Researcher: The target is a bacterial DUF4242 domain-containing protein: MKKHFICTHTYMSDEIKDKFFEDTKNLTDKELFDGMKTEKAELLQHWMGTEDFFYCHWYAEDEDAIFSALEQMGMNDVMVTLPTETQRYVSYDTLTGQPMVNPADLTK

The starting binder is an antibody Fv: VH: QVQLQESGPGLVKPSQTLSLTCSFSGFSLATTLFLNGWIRQPSGKGLEWLAHISLGDRKQYNPSLKSRLTISKDTSKNQVSLKITSVTAADTAVYFCARQKNPIPALDSWGQGTLVTVSS VL: DIQMTQSTSSLSASVGDRVTITCRASQSITGKLNWYQQKPGKAVKLLIYSASNLQSGVPSRFSGSGSGTDYTLTISSLQQEDFATYFCQQVWSAPPTFGQGTKLEIK

Predicted starting complex, target first:
Amino acid sequence: MKKHFICTHTYMSDEIKDKFFEDTKNLTDKELFDGMKTEKAELLQHWMGTEDFFYCHWYAEDEDAIFSALEQMGMNDVMVTLPTETQRYVSYDTLTGQPMVNPADLTK
Amino acid sequence: QVQLQESGPGLVKPSQTLSLTCSFSGFSLATTLFLNGWIRQPSGKGLEWLAHISLGDRKQYNPSLKSRLTISKDTSKNQVSLKITSVTAADTAVYFCARQKNPIPALDSWGQGTLVTVSS
Amino acid sequence: DIQMTQSTSSLSASVGDRVTITCRASQSITGKLNWYQQKPGKAVKLLIYSASNLQSGVPSRFSGSGSGTDYTLTISSLQQEDFATYFCQQVWSAPPTFGQGTKLEIK
């Protein structure tokens, strides 16, 4: 059963970051997202600013599935990843008008 | 301009260790974000993935062969090596080295292959 | 392991023909499929990655399609240099596995 994770990804160095951007500059977003997908893990969303770290939303069986997907693509040489599991997602576009559920009550 | 060249023993006796070397030119193993690996093809048969190794020295092996395989690299020589222990006639094949340009999981460069025959 | 089946081991065709080569996976691989060309004495060449993306430097007469378990490689107008063996490869689940190949021969 897959779960939702917010992962912080931090580039190993500025040199590795610049090399990765150069190596991937002609890849489309579809190619990159499709490349990160495996049987047990898939990348759903990506948020990157101008710093040496960024965030991704992963849908995966567990943390090991995320690291295995990254390893298959050689990405664990590019960045360090810190997964955090989450249970509650709320978006302005999908508001229900109902009280929000405490995530602690979802895990019981 | 990227070239991969396999080097191997040609003939190996049963129960011995098969050692293969892939030499790379046109890019550097020390600074390149690629996975480098080995594929084999027995005569008249399909291709079988064996192993790959990353820039950070992380290794993956075909589970069916994992106990007999060792992949390594030497960045000062720009080489990747594969050892297969306890060989039998079933290990007779053409052996290819290849690279995967990350993050696309496709082998975009291959060597021409080297035949290894296991025979008494 | 995911088994990849190329149901036709050998296919005869003439220059100018439209040729289709098929590949079937034992389970859904969601488009994580590559196509390769192998010629005797030459390095294997990547043609198509991720089911339908044409590799740089590959002629536009080559195309790939498919989803789920069923994938095809199409050569729209066969040329002399296209007589070769073609392999599919899944990269959805480790270990990556290949089809047994389809040899395209002169009719």

How does it sit?

Modeller: H: and L: mark the heavy and light chains, each numbered sequentially, and target residues have no prefix. CDR-H3 lies against hydrophobic Leu27, Leu32 and Met73, while H:Leu33 rests on Lys19, Phe20 and Val78. CDR-H2 meets acidic Glu71 and Asp77, and the light chain covers the stretch from Glu31 to Glu39. All structures and outcomes here are computed predictions, not measurements.

Researcher: L:Lys32 lies against Lys37 and hydrogen-bonds to the backbone of Asp34, Gly35 and Lys37. How does L:Lys32→Tyr alter the interaction?

Modeller: The predicted interaction is diminished, and no reliable pose emerges. Tyrosine probably cannot reproduce that set of backbone bonds.

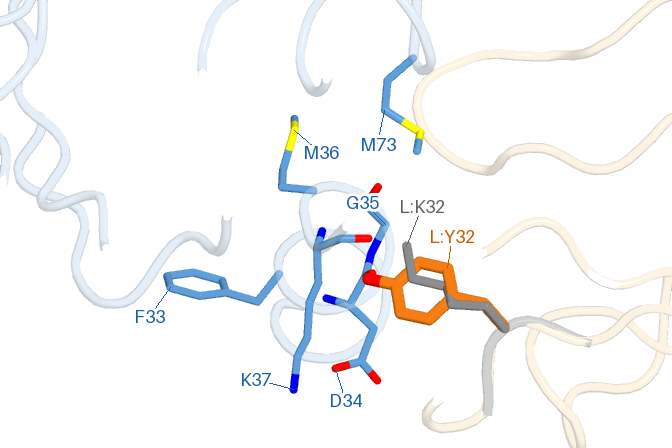
L:Lys32→Tyr, overlaid on the parent's pose near Asp34, Gly35 and Lys37, with the old side chain gray, the new one orange and target residues blue. In every panel, a dashed line is a polar contact in that particular model; some don't hold up in repeat predictions, and the text doesn't count them.

Researcher: The backbone of H:Gly56 hydrogen-bonds to Asp77. Is H:Gly56→Ile a downgrade from the parent sequence?

Modeller: Yes, a predicted downgrade, with the binder's placement uncertain. A branched side chain may crowd or distort this turn.

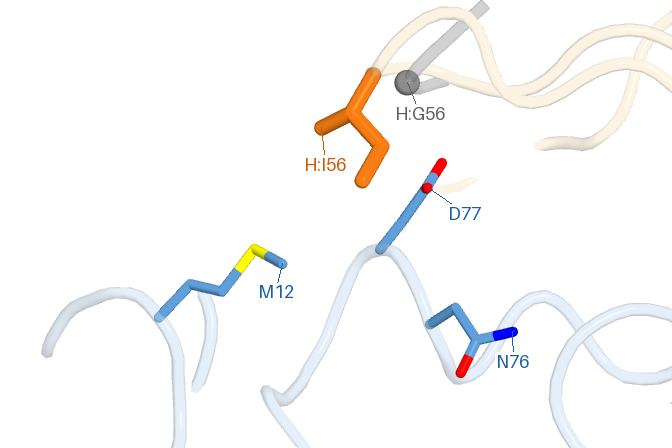
H:Gly56→Ile beside Met12, Asn76 and Asp77.

Researcher: L:Asn53 only grazes Glu31. Could L:Asn53→Asp boost binding?

Modeller: No, predicted binding stays about level, so the parent sequence stands. The aspartate sits near the like-charged Glu31, apparently at little cost.

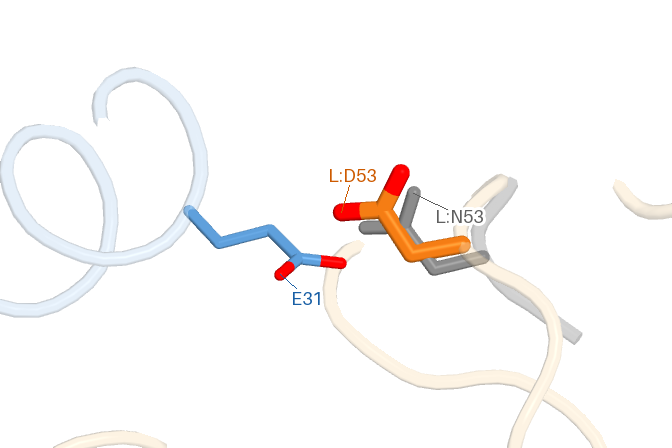
L:Asn53→Asp beside Glu31.

Researcher: L:Trp92 rests on Lys37, Thr38 and Glu39. Briefly, L:Trp92→Asp and binding?

Modeller: It impairs predicted binding and leaves the pose unsettled. A small acid probably cannot replace the ring's broad contact with this loop.

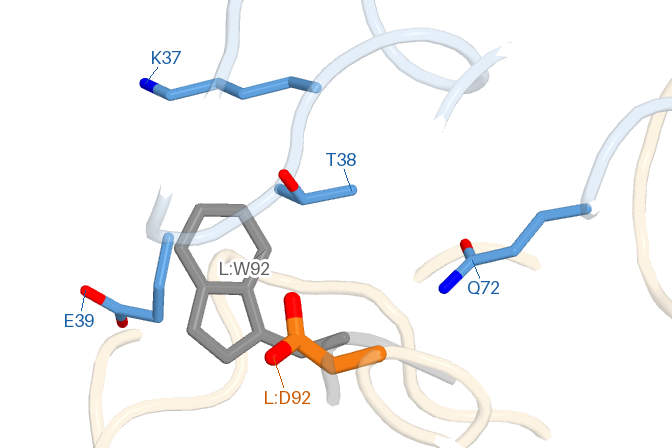
L:Trp92→Asp near Lys37, Thr38 and Glu39.

Researcher: H:Arg58 forms salt bridges with Glu71 and Asp77. What does H:Arg58→Gln do to the interaction?

Modeller: The modelled interaction weakens, with no dependable pose. Neutral glutamine cannot make those bridges, which likely explains the loss.

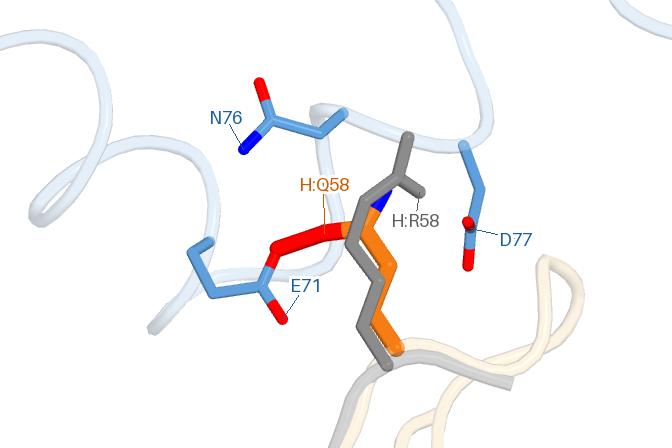
H:Arg58→Gln near Glu71, Asn76 and Asp77.

Researcher: H:Thr32 has no consistent target contact. Should H:Thr32→Asp count as a downgrade?

Modeller: No, a predicted upgrade, and it joins the parent sequence. The aspartate lies against Lys19 and forms a salt bridge, plausibly making an idle position useful. Elsewhere, H:Leu35 gains contact with Gly74, while H:Asn102 loses its hydrogen bond to the Met73 backbone.

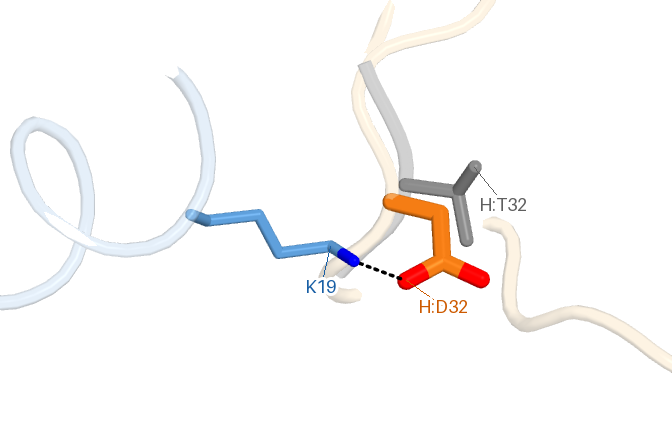
H:Thr32→Asp beside Lys19.

Researcher: H:Ser54 and the H:Gly56 backbone both hydrogen-bond to Asp77. Could H:Ser54→Val/H:Gly56→Ala strengthen binding?

Modeller: No, it is expected to reduce binding, and the pose is uncertain. Losing the hydroxyl or crowding the turn could be responsible, but this trial cannot separate them.

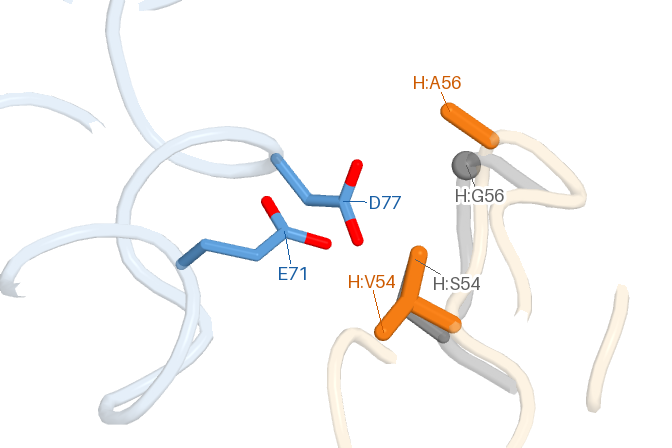
H:Ser54→Val/H:Gly56→Ala near Glu71 and Asp77.

Researcher: H:Asn102 now rests on Met73 and Gly74. H:Asn102→Ile and binding?

Modeller: It greatly improves predicted binding and is carried forward. Isoleucine touches the same residues, while the L:Trp92 backbone gains a hydrogen bond to Gln72. A nonpolar side chain probably suits this greasy patch better than an amide lacking a hydrogen-bond partner there.

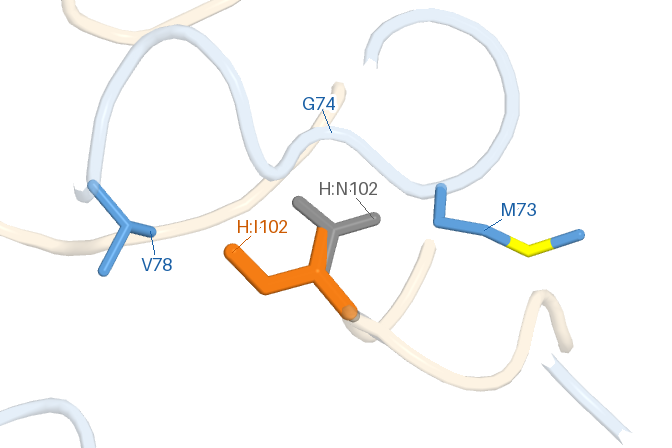
H:Asn102→Ile near Met73, Gly74 and Val78.

Researcher: H:Gln60 brushes Glu71 and Gln72, and L:Lys32 now bonds to the backbone of Gly35 and Lys37. How does H:Gln60→Glu/L:Lys32→Asp alter the interaction?

Modeller: The computed interaction is enhanced, and both changes enter the parent sequence. L:Asp32 forms a salt bridge with Lys37, while H:Glu60 touches Glu71 despite their like charges. The bridge is a plausible cause, though this trial alone cannot assign credit.

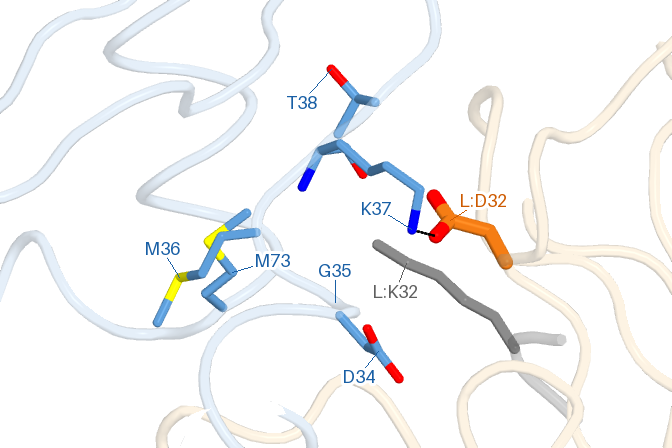
L:Lys32→Asp near Asp34, Gly35 and Lys37.

Researcher: With L:Asp32 bridging to Lys37, is the reversal L:Asp32→Lys a downgrade?

Modeller: Yes, a predicted downgrade, so aspartate stays. Lysine recovers its backbone bonds to Gly35 and Lys37 but loses the bridge. Because H:Glu60 remains, this isolates a benefit from L:Asp32, probably through charge pairing.

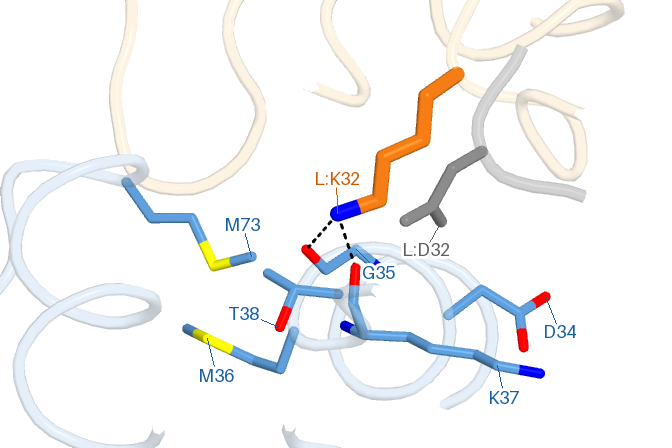
L:Asp32→Lys near Asp34, Gly35 and Lys37.

Researcher: Could L:Asp32→Tyr, replacing that same partner of Lys37, boost binding?

Modeller: No, predicted binding falls sharply. Tyrosine touches Asp34 and Lys37 and bonds to the Asp34 backbone, while H:Lys101 loses contact with Asp23. The ring's contacts seem a poor substitute for a negative charge.

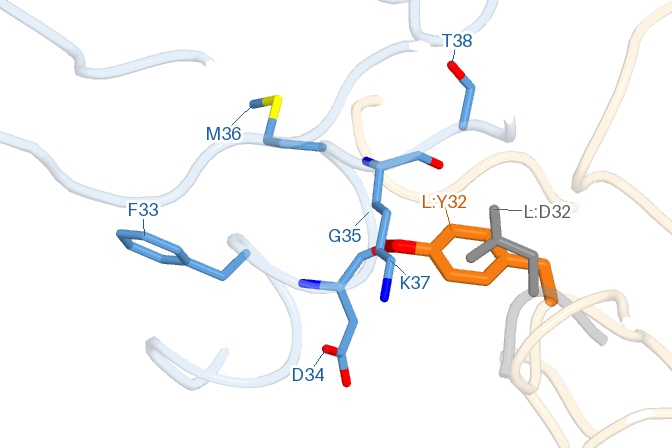
L:Asp32→Tyr near Asp34, Gly35 and Lys37.

Researcher: Through their backbones, H:Gly56 bonds to Asp77 and L:Val91 to Gln72. In short, H:Gly56→His/L:Val91→Asn and binding?

Modeller: It impairs modelled binding. Both backbone bonds survive, and histidine adds contact with Met12 and further bonds to Asp77, but H:Arg58 loses its bridge to Asp77. That loss may outweigh the gains, though neither change is isolated.

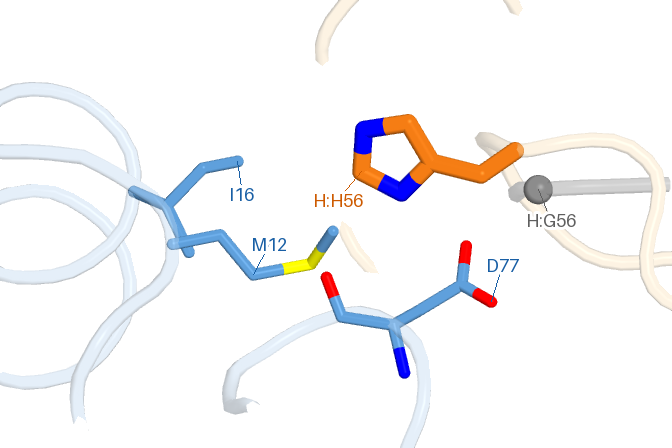
H:Gly56→His near Met12, Ile16 and Asp77.

Researcher: H:Pro105 sits against Gly35. How does H:Pro105→Lys affect the interaction?

Modeller: The predicted interaction is essentially unaltered, so proline stays. Lysine bonds to the backbone of Gly35 and Lys37 and reaches Gln72 and Met73, while L:Thr30 loses its packing against Lys37. The cost of confining a flexible, charged side chain may cancel the gains.

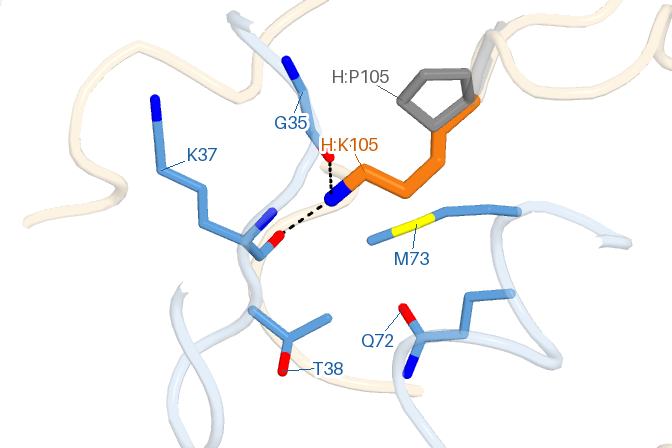
H:Pro105→Lys near Gly35, Lys37, Gln72 and Met73.

Researcher: H:Leu55 leans on Asp77 and bonds to it through the backbone. Is H:Leu55→Asn a step down?

Modeller: Yes, a step down in the predictions. The backbone bond persists but the packing goes, and L:Trp92 loses contact with Glu42. Leucine may help by sheltering the bonds around Asp77.

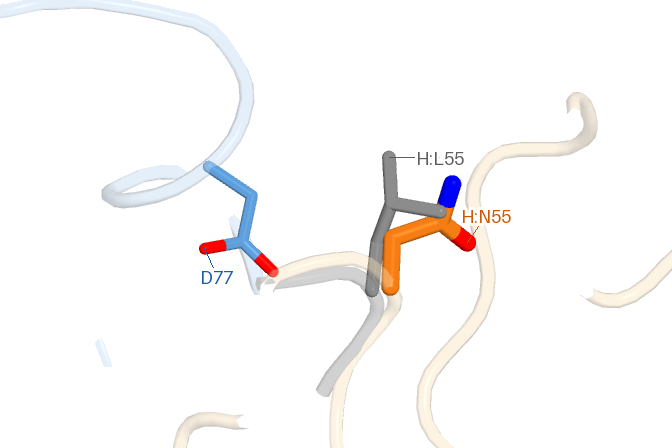
H:Leu55→Asn beside Asp77.

Researcher: L:Ser52 hydrogen-bonds to Lys30, and L:Trp92 covers Lys37, Thr38, Glu39 and Glu42. Could L:Ser52→Glu/L:Trp92→Arg strengthen binding?

Modeller: No, it is expected to reduce binding greatly. L:Glu52 bridges to Lys30 but lies near acidic Asp34. L:Arg92 keeps contact with Thr38 and Glu39, loses its packing on Lys37 and Glu42, and approaches the like-charged Lys2. Losing the ring is a plausible cause, given the earlier aspartate result there, but either change could contribute.

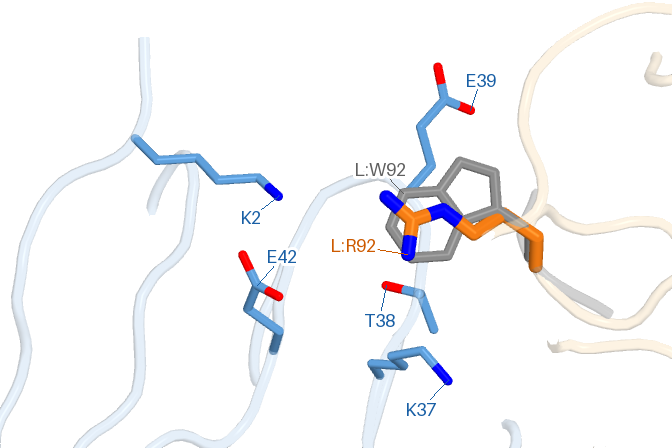
L:Trp92→Arg near Lys2, Lys37, Thr38, Glu39 and Glu42.

Researcher: H:Gly56 bonds to Asp77, and L:Asp32 pairs with Lys37. Briefly, H:Gly56→Ser/L:Asp32→Lys and binding?

Modeller: It severely impairs predicted binding. Serine adds a hydrogen bond to Asp77, and lysine again trades the bridge for backbone bonds. The drop exceeds that for lysine alone, suggesting that serine also costs something, perhaps because the turn needs glycine's backbone freedom.

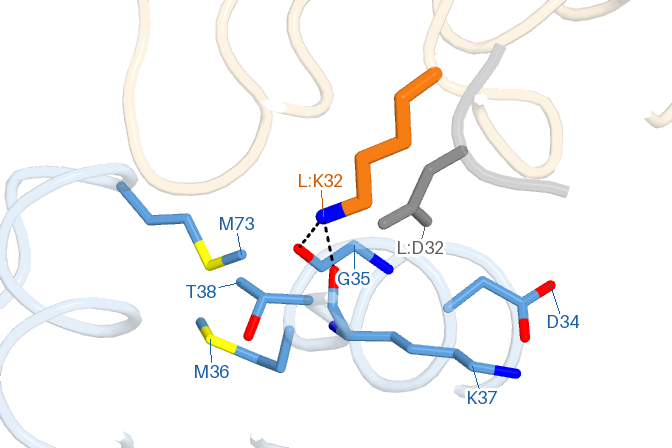
L:Asp32→Lys near Gly35, Lys37 and Thr38.

Researcher: Which design comes out best overall?

Modeller: The one carrying H:Thr32→Asp/H:Gln60→Glu/H:Asn102→Ile/L:Lys32→Asp, which has a confidently modelled interface and is predicted to bind far better than the start. Its sequence is: VH: QVQLQESGPGLVKPSQTLSLTCSFSGFSLATDLFLNGWIRQPSGKGLEWLAHISLGDRKEYNPSLKSRLTISKDTSKNQVSLKITSVTAADTAVYFCARQKIPIPALDSWGQGTLVTVSS VL: DIQMTQSTSSLSASVGDRVTITCRASQSITGDLNWYQQKPGKAVKLLIYSASNLQSGVPSRFSGSGSGTDYTLTISSLQQEDFATYFCQQVWSAPPTFGQGTKLEIK

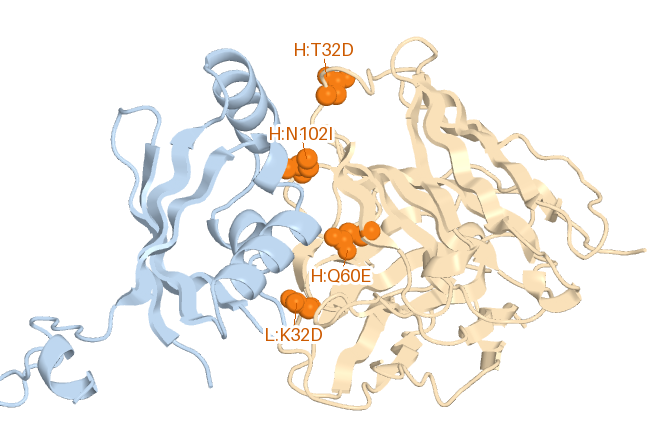
The final complex, with the target pale blue, the binder pale orange and side chains that differ from the start as orange spheres.

Researcher: What does this target want from a binder?

Modeller: The predictions favor acids facing its lysines, with H:Asp32 at Lys19 and L:Asp32 at Lys37. They favor nonpolar H:Ile102 against Gly74, in a loop whose H:Pro103 and H:Ile104 cover hydrophobic residues, and the broad ring of L:Trp92 over Lys37 to Glu39. Around Asp77, they prefer the positive charge of H:Arg58, which also pairs with Glu71, the packing of H:Leu55, a bare H:Gly56 and possibly the hydroxyl of H:Ser54. The contribution of H:Glu60 remains unresolved.

They argue against adding a side chain at H:Gly56, neutralizing H:Arg58, replacing L:Trp92 with a charged residue, or putting lysine or tyrosine in place of L:Asp32. Extra hydrogen bonds alone do not ensure better predicted binding, especially when a salt bridge is lost in exchange.